# Editing a nanobody against a GFA family protein

An arginine on a helical turn marks this site on the target, a GFA family protein from Xanthomonadaceae. Nearby lie a β-strand, which pairs with the starting nanobody's CDR2, and a patch of cysteines and aliphatic side chains.

Target sequence: MSLVPAGTAPRACDCSFCRAHGAAWISDAKARLVIRIHPPERLHRYRQGSEAAQFLLCGNCGVLVAVVFEEGDRRYAAVNAGCMDARDAFAPAVPASPQALAPDEKTARWRQLWIDDVRVVTA

Starting nanobody: QVQLQESGGGLVQAGGSLRLSCKASGILLRNYLVTWYRQAPGKERELVALILFDILELTVDSVKGRFTISRDNVQNTVYLEMNNLKPEDTAVYYCNARRHGYRPGYWGQGTQVTVSS

Predicted structure:
């Protein structure tokens, strides 16, 4: 039996940053994600060059936990399944090459696949 | 030695509430990614909710709005508050604590939740 619904199979991005971190992204589009940015040093943000999305790393241990794309008042995110121990809770990761997409194709893909119920709490 | 112990499960009627606890000894949960999983009979284990330090909380679609994950650093305990329970929530619930590195995380023994219609 599938460990997760078909739309939640982790995606293993083949860009050099994601490969270096062993990242596999899960993004149940209808999940709820709360991100707390307080104090600010607990979360490190990294953006590859001029890419629209930001990677979020734990400021304490450096583990890659999430990626976020913000567009106007909308926010989309995916969570790194590589942080988690229960691999049997997910379908096997599938390869992905989103770096081959044009910028507007990447953002369209993110709007479709990523979590869109994302709340950021600053205090 | 590290131990995680789940508690708070039981039998409840649909629409009811339970609060699960995952209490740790030997580690400080505030330094860990703590994840609740569940496994129903004959099914694979599935993610329910997670909390990472004070940074990130996630609840999956099937439980969002009904389940809330939280942490009490004084009691070294992570909670799963489950409201408006449905028969499909029936499962053994497991907590897992993992810190980034190369060793596996820690698992509790599980606590049974049974929701009757």
């Amino acid at each position: 039996m599938s460990l997760v619904p078909a739309g939640t199979a982790p995606r293993a991005c083949d860009c050099s940053f994601c490969r270096a971190h062993g990242a596999a992204w899960i993004s149940d589009a209808k999940a709820r994600l709360v991100i707390r940015i307080h104090p600010p040093e607990r979360l490190h943000r990294y953006r590859q060059g001029s890419e629209a999305a930001q990677f979020l790393l734990c400021g304490n241990c450096g583990v890659l936990v999430a990626v976020v794309f913000e567009e106007g008042d909308r926010r989309y995110a995916a969570v790194n399944a590589g942080c988690m121990d229960a691999r049997d809770a997910f379908a096997p990761a599938v390869p992905a090459s989103p770096q081959a997409l044009a910028p507007d194709e990447k953002t369209a893909r993110w709007r479709q696949l990523w979590i869109d119920d994302v709340r950021v709490v600053t205090a | 030695q590290v131990q995680l112990q789940e508690s708070g499960g039981g039998l409840v009627q649909a629409g009811g509430s339970l609060r699960l606890s995952c209490k740790a000894s030997g580690i400080l949960l505030r330094n860990y990614l703590v994840t609740w999983y569940r496994q129903a009979p004959g099914k694979e284990r599935e993610l329910v909710a997670l909390i990472l330090f004070d940074i990130l909380e996630l609840t999956v679609d099937s439980v969002k709005g009904r389940f809330t994950i939280s942490r009490d650093n004084v009691q070294n305990t992570v909670y799963l508050e489950m409201n408006n329970l449905k028969p499909e929530d029936t499962a053994v619930y497991y907590c897992n604590a993992r810190r980034h590195g190369y060793r596996p995380g820690y698992w509790g023994q599980g606590t049974q939740v049974t929701v009757s219609s």

All structures and outcomes here are computed predictions, and none has been measured. Each variant is made from the template, the best design so far, and compared with it. Numbering is sequential along each chain, with no antibody scheme, and residues belong to the binder unless labelled as the target's.

## Ile55Leu/Arg98Lys

Ile55 in CDR2 rests on target Arg42, Leu43 and Cys58. Arg98 in CDR3 forms a salt bridge with target Asp85 and hydrogen-bonds to the backbone of target Met84. With Ile55Leu/Arg98Lys, predicted binding goes down. Leu55 keeps the same partners, while Lys98 keeps the salt bridge but loses target Met84. Lysine's more limited hydrogen bonding may be the cost, though neither edit is isolated.

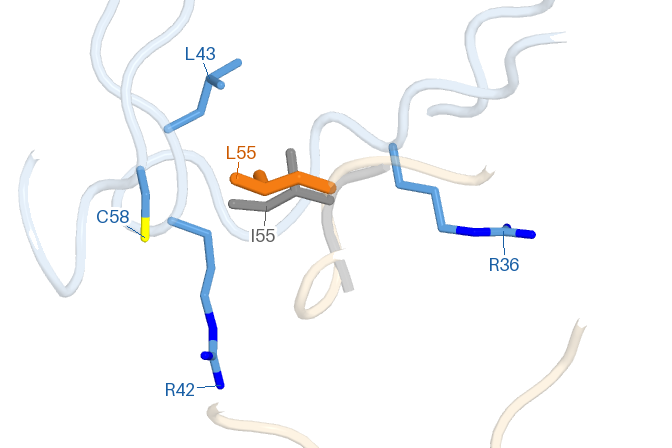
Ile55Leu beside target Arg36, Arg42, Leu43 and Cys58, with the old side chain gray, the new one orange and target residues blue. These views use one predicted model apiece and draw its polar contacts as dashes; the discussion ignores those that don't recur across predictions.

## Leu33Ile/Leu56Phe

Leu33 in CDR1 touches target Met84, and Leu56 in CDR2 lies against target Leu33 and Val65. Leu33Ile/Leu56Phe leaves the nanobody a weaker predicted binder. Ile33 moves to target Cys83, and Phe56 reaches additional residues, including target Ile35 and Leu43. The broader contact does not explain the decline.

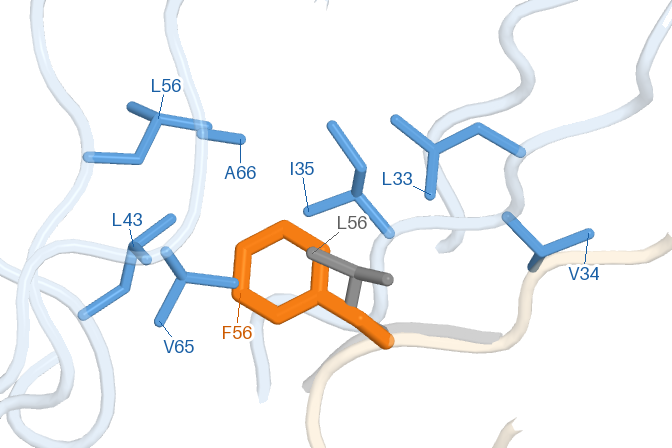
Leu56Phe among target Leu33, Ile35, Leu43 and Val65.

## Asp54Ser/Thr59Glu

In CDR2, Asp54 forms a salt bridge with target Arg42, and Thr59 pairs backbone to backbone with target Arg32. Asp54Ser/Thr59Glu weakens modelled affinity. Glu59 keeps the backbone bond, but Ser54 only grazes target Arg36. Losing the charge pair plausibly outweighs a new one between Arg45 and target Asp88.

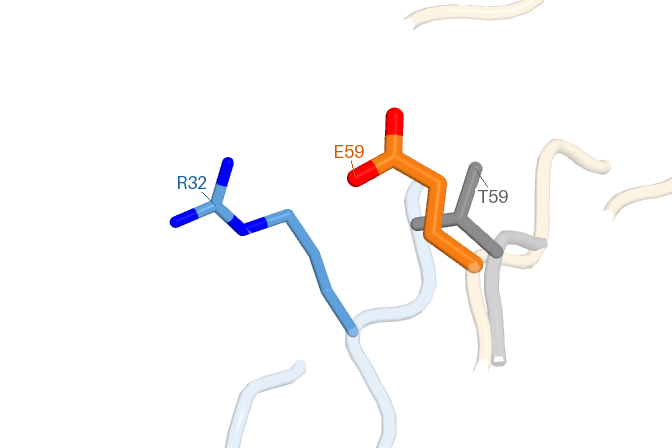
Thr59Glu next to target Arg32.

## Thr59Arg/Asn96Phe

Thr59 bonds to the backbone of target Arg32, while Asn96 in CDR3 has no stable target partner. Swapping in Thr59Arg/Asn96Phe is expected to leave a much weaker binder. Arg59 keeps the bond but puts positive charge beside target Arg32, and framework Lys64 loses its hold on target Lys30 and Arg32. Repulsion may contribute, as may an indirect effect of Phe96, which finds no partner.

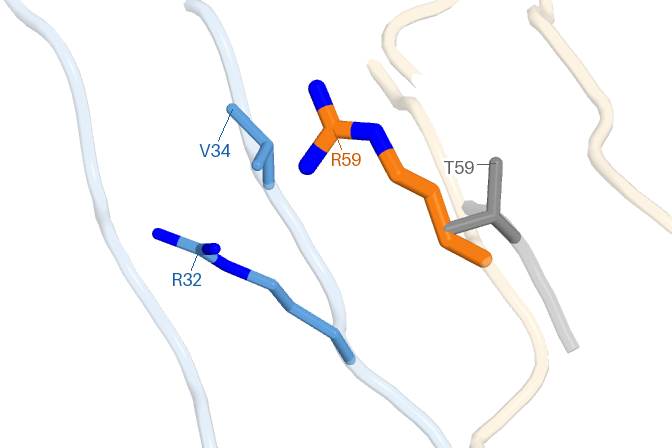
Thr59Arg with target Arg32 and Val34.

## Leu29Ser/Asn31Asp/Phe53Val

Leu29 and Asn31 in CDR1 make no lasting target contact, and Phe53 in CDR2 covers target Cys58 and Cys61. The prediction classes Leu29Ser/Asn31Asp/Phe53Val as affinity-enhancing, and this variant becomes the template.

Asp31 forms a salt bridge with target Arg42 and a hydrogen bond with target Asn60. The backbones of Val53 and Arg30 also bond to target Arg42, while Ser29 stays free. A smaller residue at 53 and an acid at 31 may let both loops gather around the arginine, but the credit cannot be divided.

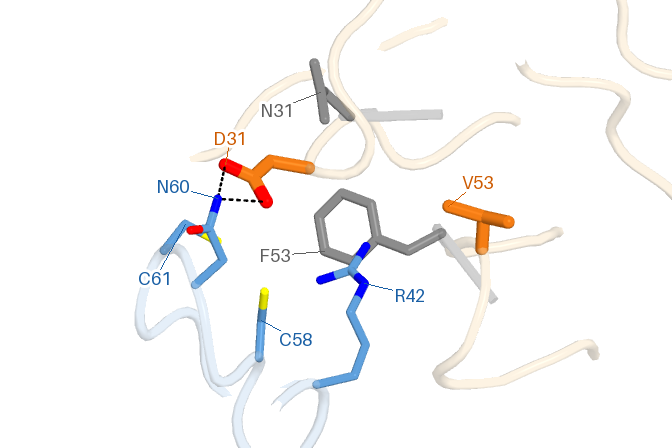
Asn31Asp and Phe53Val near target Arg42, Cys58, Asn60 and Cys61.

## Arg30Ser/Ile55Leu/Leu56Val

Arg30 bonds through its backbone to target Arg42 despite their like charges. Ile55 touches target Arg42 and Cys58, and Leu56 spans target Leu33 and Val65. Arg30Ser/Ile55Leu/Leu56Val is computed to be unfavorable for binding. Ser30 keeps the bond, and Leu55 trades target Arg42 for target Leu43. The shorter Val56 no longer reaches target Leu33, which may outweigh any relief of repulsion.

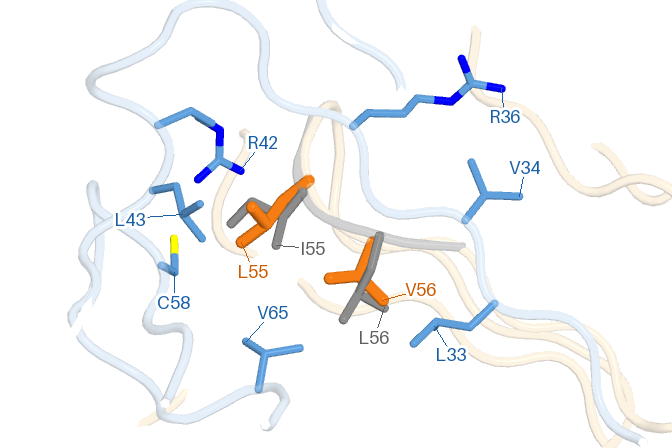
Ile55Leu and Leu56Val with target Leu33, Arg42, Leu43 and Val65.

## Ile55Pro/Leu56Ser

Ile55 pairs with the backbone of target Arg36, next to Leu56 and its hydrophobic contacts. With Ile55Pro/Leu56Ser, predicted binding drops sharply, and the nanobody cannot be placed reliably. Proline lacks the amide hydrogen used in strand pairing, and serine offers little nonpolar surface, so either could undermine this segment.

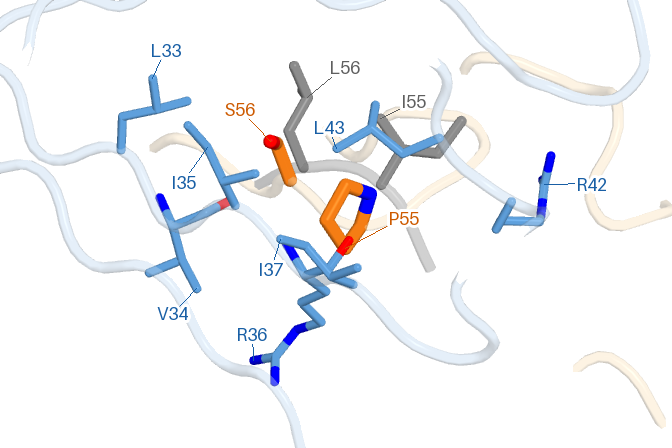
Ile55Pro and Leu56Ser laid onto the template's pose, by target Leu33, Val34, Arg36 and Arg42.

## Val53Leu/Asp54Gln/Leu56Tyr

Val53 and Asp54 both meet target Arg42, and Leu56 sits on target Leu33 and Val65. Val53Leu/Asp54Gln/Leu56Tyr leaves a far weaker binder in the model. Gln54 hydrogen-bonds to target Arg42 and Tyr56 to the backbone of target Val65, but residues 30, 31 and 53 lose their bonds to that arginine. The larger side chains may disturb the loops around it.

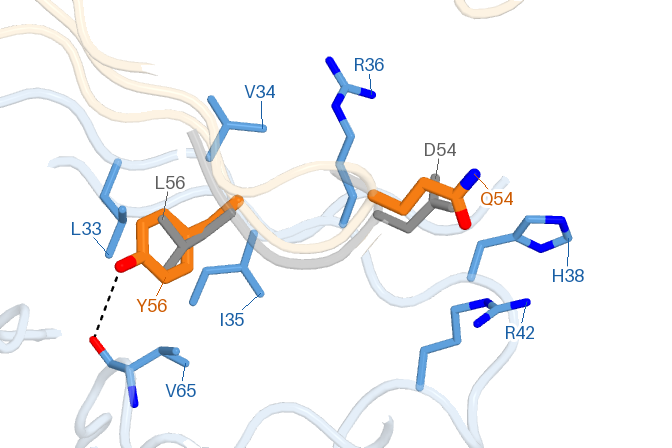
Leu56Tyr and Asp54Gln with target Leu33, Ile35, Arg42 and Val65.

## Glu57Arg/Leu58Ile

Glu57 in CDR2 pairs with the backbone of target Val34 and forms a salt bridge with target Arg36. Leu58 touches target Leu33. Glu57Arg/Leu58Ile greatly weakens predicted affinity. The binder shifts: Arg57 bonds to the backbone of target Arg36, Ile58 adds target Ile35 and Val65, and CDR1 loses its bonds to target Arg42. Charge reversal probably helps push the strands out of register.

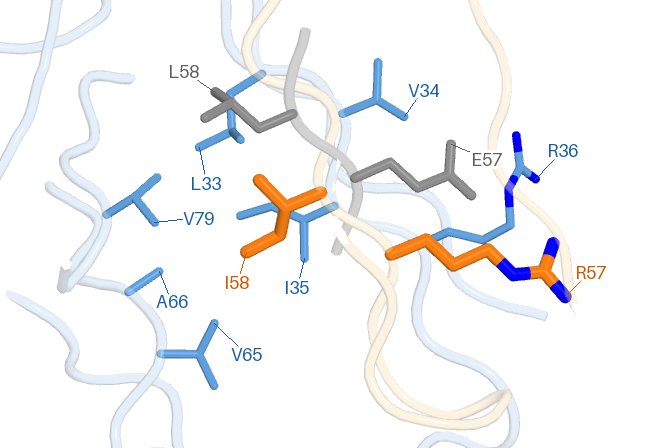
Leu58Ile and Glu57Arg along target Leu33, Val34, Ile35 and Arg36.

## Arg30Trp/Asp31His/Pro104His

Arg30 and Asp31 hold target Arg42, while Pro104 in CDR3 brushes target Asp85. Swapping in Arg30Trp/Asp31His/Pro104His is expected to give a weaker binder. Trp30 spreads over target Arg42 and Cys58 to Asn60, His31 retains only target Asn60, and His104 is free. Asp54 regains its salt bridge, but that may not repay the bonds to target Arg42 lost at 30, 31 and 53.

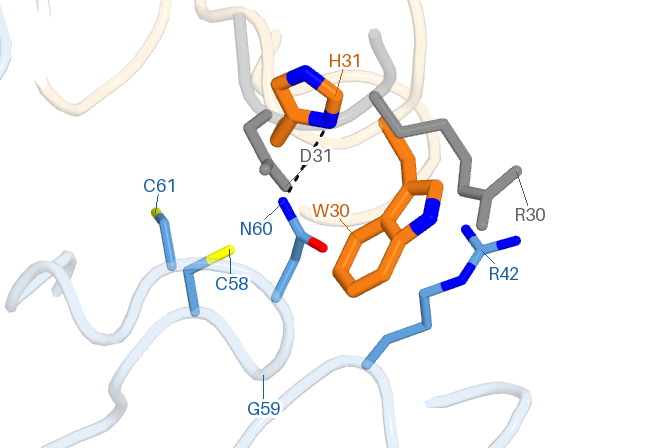
Arg30Trp and Asp31His beside target Arg42, Cys58, Gly59 and Asn60.

## Glu57Asp/Thr59His/Asn96Lys

Glu57 and Thr59 pair with the target strand, and in this template Asn96 hydrogen-bonds to target Asp85. Glu57Asp/Thr59His/Asn96Lys is predicted to be strongly affinity-reducing. No trustworthy complex emerges, so reasons are tentative: the shorter Asp57 may reach target Arg36 poorly, and lysine may not fit at 96.

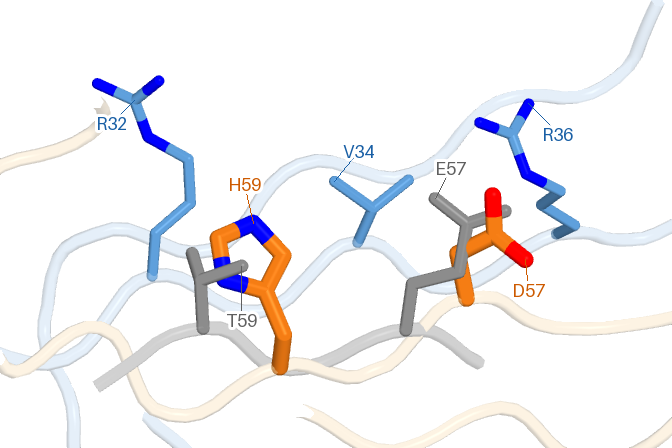
Glu57Asp and Thr59His laid onto the template's pose, facing target Arg32, Val34 and Arg36.

## Leu33Arg/Asn96Tyr

Leu33 rests on target Cys83, and Asn96 bonds to target Asp85. Leu33Arg/Asn96Tyr is highly unfavorable for modelled binding. Arg33 bonds to the backbone of target Cys83, but Tyr96 makes no lasting contact. The binder moves, breaking CDR1's bonds to target Arg42 and Asn60, which suggests too little room for the combined bulk.

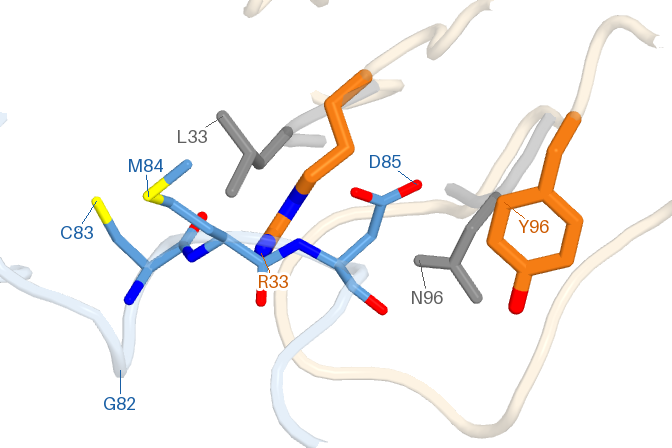
Leu33Arg and Asn96Tyr near target Gly82, Cys83, Met84 and Asp85.

## Asp54Thr/Pro104Val

Asp54 lies against target Arg42, and Pro104 skims target Asp85. With Asp54Thr/Pro104Val, computed binding falls steeply. Thr54 hydrogen-bonds to target Arg42, yet Arg30 and Asp31 lose their bonds to it, and Val104 has no partner. A neutral hydroxyl may substitute poorly for the acid, and removing proline may loosen CDR3.

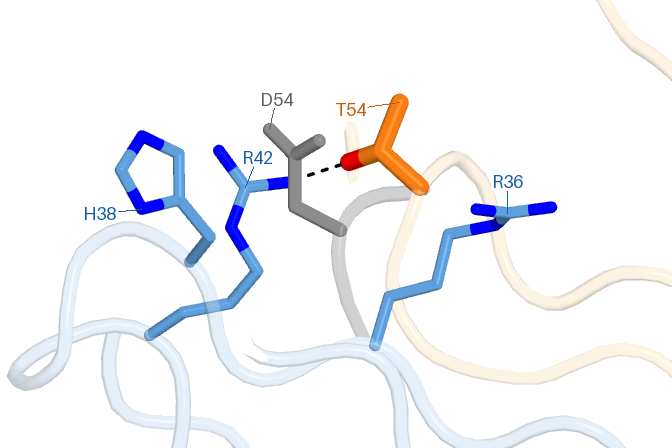
Asp54Thr with target Arg36, His38 and Arg42.

## Leu33Trp/Leu56Ser/Pro104Arg

Leu33 touches target Cys83, Leu56 covers target Leu33 and Val65, and Pro104 just reaches target Asp85. Leu33Trp/Leu56Ser/Pro104Arg leaves a much weaker predicted binder. Trp33 adds target Val65, Ser56 loses contact, and Arg104 grazes target Arg87. The binder shifts and CDR1's bonds to target Arg42 break, plausibly because bulk is added at 33 while hydrophobic support is removed at 56.

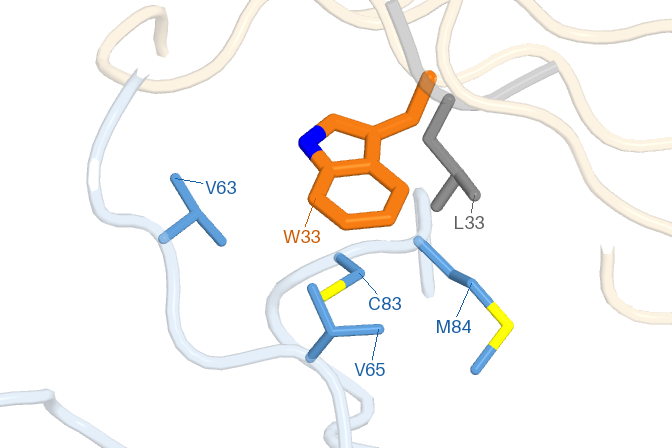
Leu33Trp among target Val63, Val65, Cys83 and Met84.

## Ile55Leu/His100Leu

Ile55 touches target Arg42 and Cys58, while His100 in CDR3 meets only target Val63. Ile55Leu/His100Leu improves predicted affinity, and both edits join the template.

Leu55 keeps its strand bond and adds target Leu43. Leu100 settles among target Cys58, Cys61, Val63 and Cys83, although Asp31 loses its salt bridge. Leucine probably suits this largely nonpolar patch better than histidine does. Ile55Leu also appears in earlier variants that fare worse, which points toward position 100 without proving it.

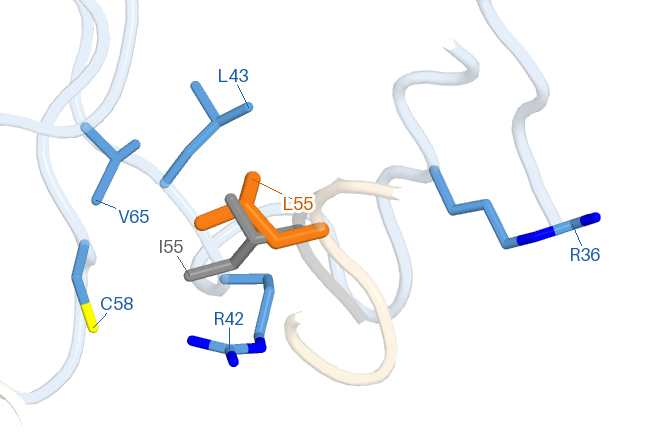
Ile55Leu against target Arg36, Arg42, Leu43, Cys58 and Val65.

## Leu55Ile/Leu100Gln/Gly105Ile

Leu55 touches target Arg42, Leu43 and Cys58, Leu100 occupies the cysteine patch, and the Gly105 backbone in CDR3 bonds to target Asp85. Swapping in Leu55Ile/Leu100Gln/Gly105Ile is expected to leave a weaker binder. Ile55 keeps the same partners, but polar Gln100 only skims the patch and Ile105 loses the backbone bond. The CDR3 edits therefore seem the likelier cause.

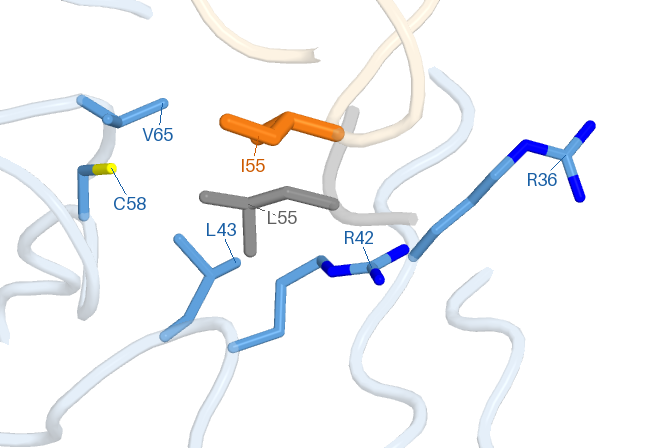
Leu55Ile beside target Arg36, Arg42, Leu43 and Cys58.

## Arg98Lys/Gly101Leu

Arg98 bonds to the target backbone from Gly82 to Met84 and pairs with target Asp85, while Gly101 brushes target Val63. The prediction classes Arg98Lys/Gly101Leu as roughly affinity-neutral, so the template stays. Lys98 remains in contact but loses those polar bonds, and Leu101 lies on target Cys61 and Val63. The added packing may offset the loss.

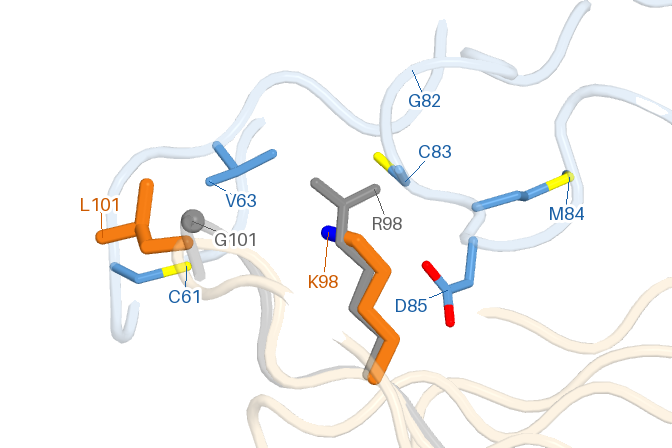
Arg98Lys and Gly101Leu with target Cys61, Val63, Cys83, Met84 and Asp85.

## Leu100Val/Gly105Lys

Leu100 spans the cysteine patch, and Gly105 bonds to target Asp85. Leu100Val/Gly105Lys is very unfavorable for predicted binding. Val100 falls short of target Cys58 and Cys61, and Lys105 replaces the backbone bond with a salt bridge. Leu33, Tyr37 and Asp54 also lose contacts. Both reduced reach at 100 and the loss of glycine's flexibility could contribute.

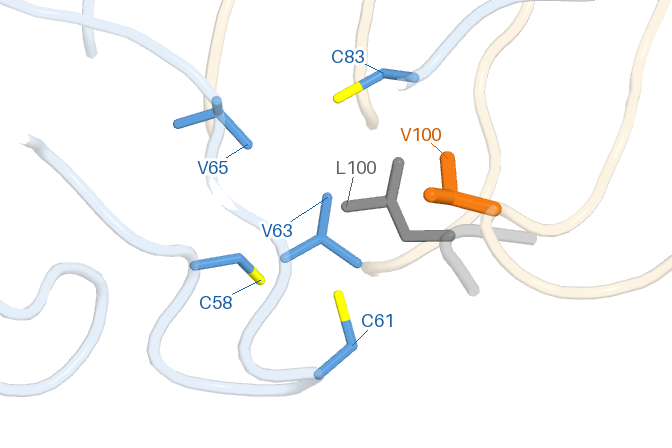
Leu100Val among target Cys58, Cys61, Val63 and Cys83.

## Leu29Ser/Asn31Asp/Phe53Val/Ile55Leu/His100Leu

The best design overall carries these five edits. It is predicted to bind far better than the starting nanobody, and its interface is modelled with confidence.

Final sequence: QVQLQESGGGLVQAGGSLRLSCKASGILSRDYLVTWYRQAPGKERELVALILVDLLELTVDSVKGRFTISRDNVQNTVYLEMNNLKPEDTAVYYCNARRLGYRPGYWGQGTQVTVSS

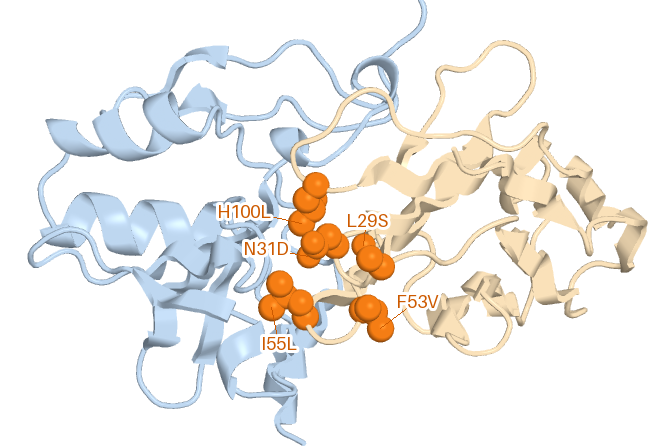
The whole final complex, with the target pale blue, the binder pale orange and side chains that differ from the start as orange spheres.

## What this target wants from a binder

The predictions favor a CDR2 whose backbone at 55, 57 and 59 pairs with target Arg36, Val34 and Arg32. Along it they favor leucine at 55 and 56 for the hydrophobic surface, and glutamate at 57 opposite target Arg36. Around target Arg42, the preferred combination is aspartate at 31 and 54 with a compact valine at 53, leaving the backbone at 30 and 53 able to bond to the arginine.

In CDR3, they favor leucine at 100, long and nonpolar enough to span the cysteine patch, with Asn96, Arg98 and Gly105 holding target Asp85. Lysine at 98 breaks even only alongside Leu101.

Since every variant combines edits, preferences at single positions are inferences. With that caution, the predictions argue against positive charge at 57 or 59, proline in the paired strand, smaller or aromatic residues at 56, extra bulk at 33 or 96, and short or polar residues at 100. Added local contact tends not to pay when it displaces the loops around target Arg42.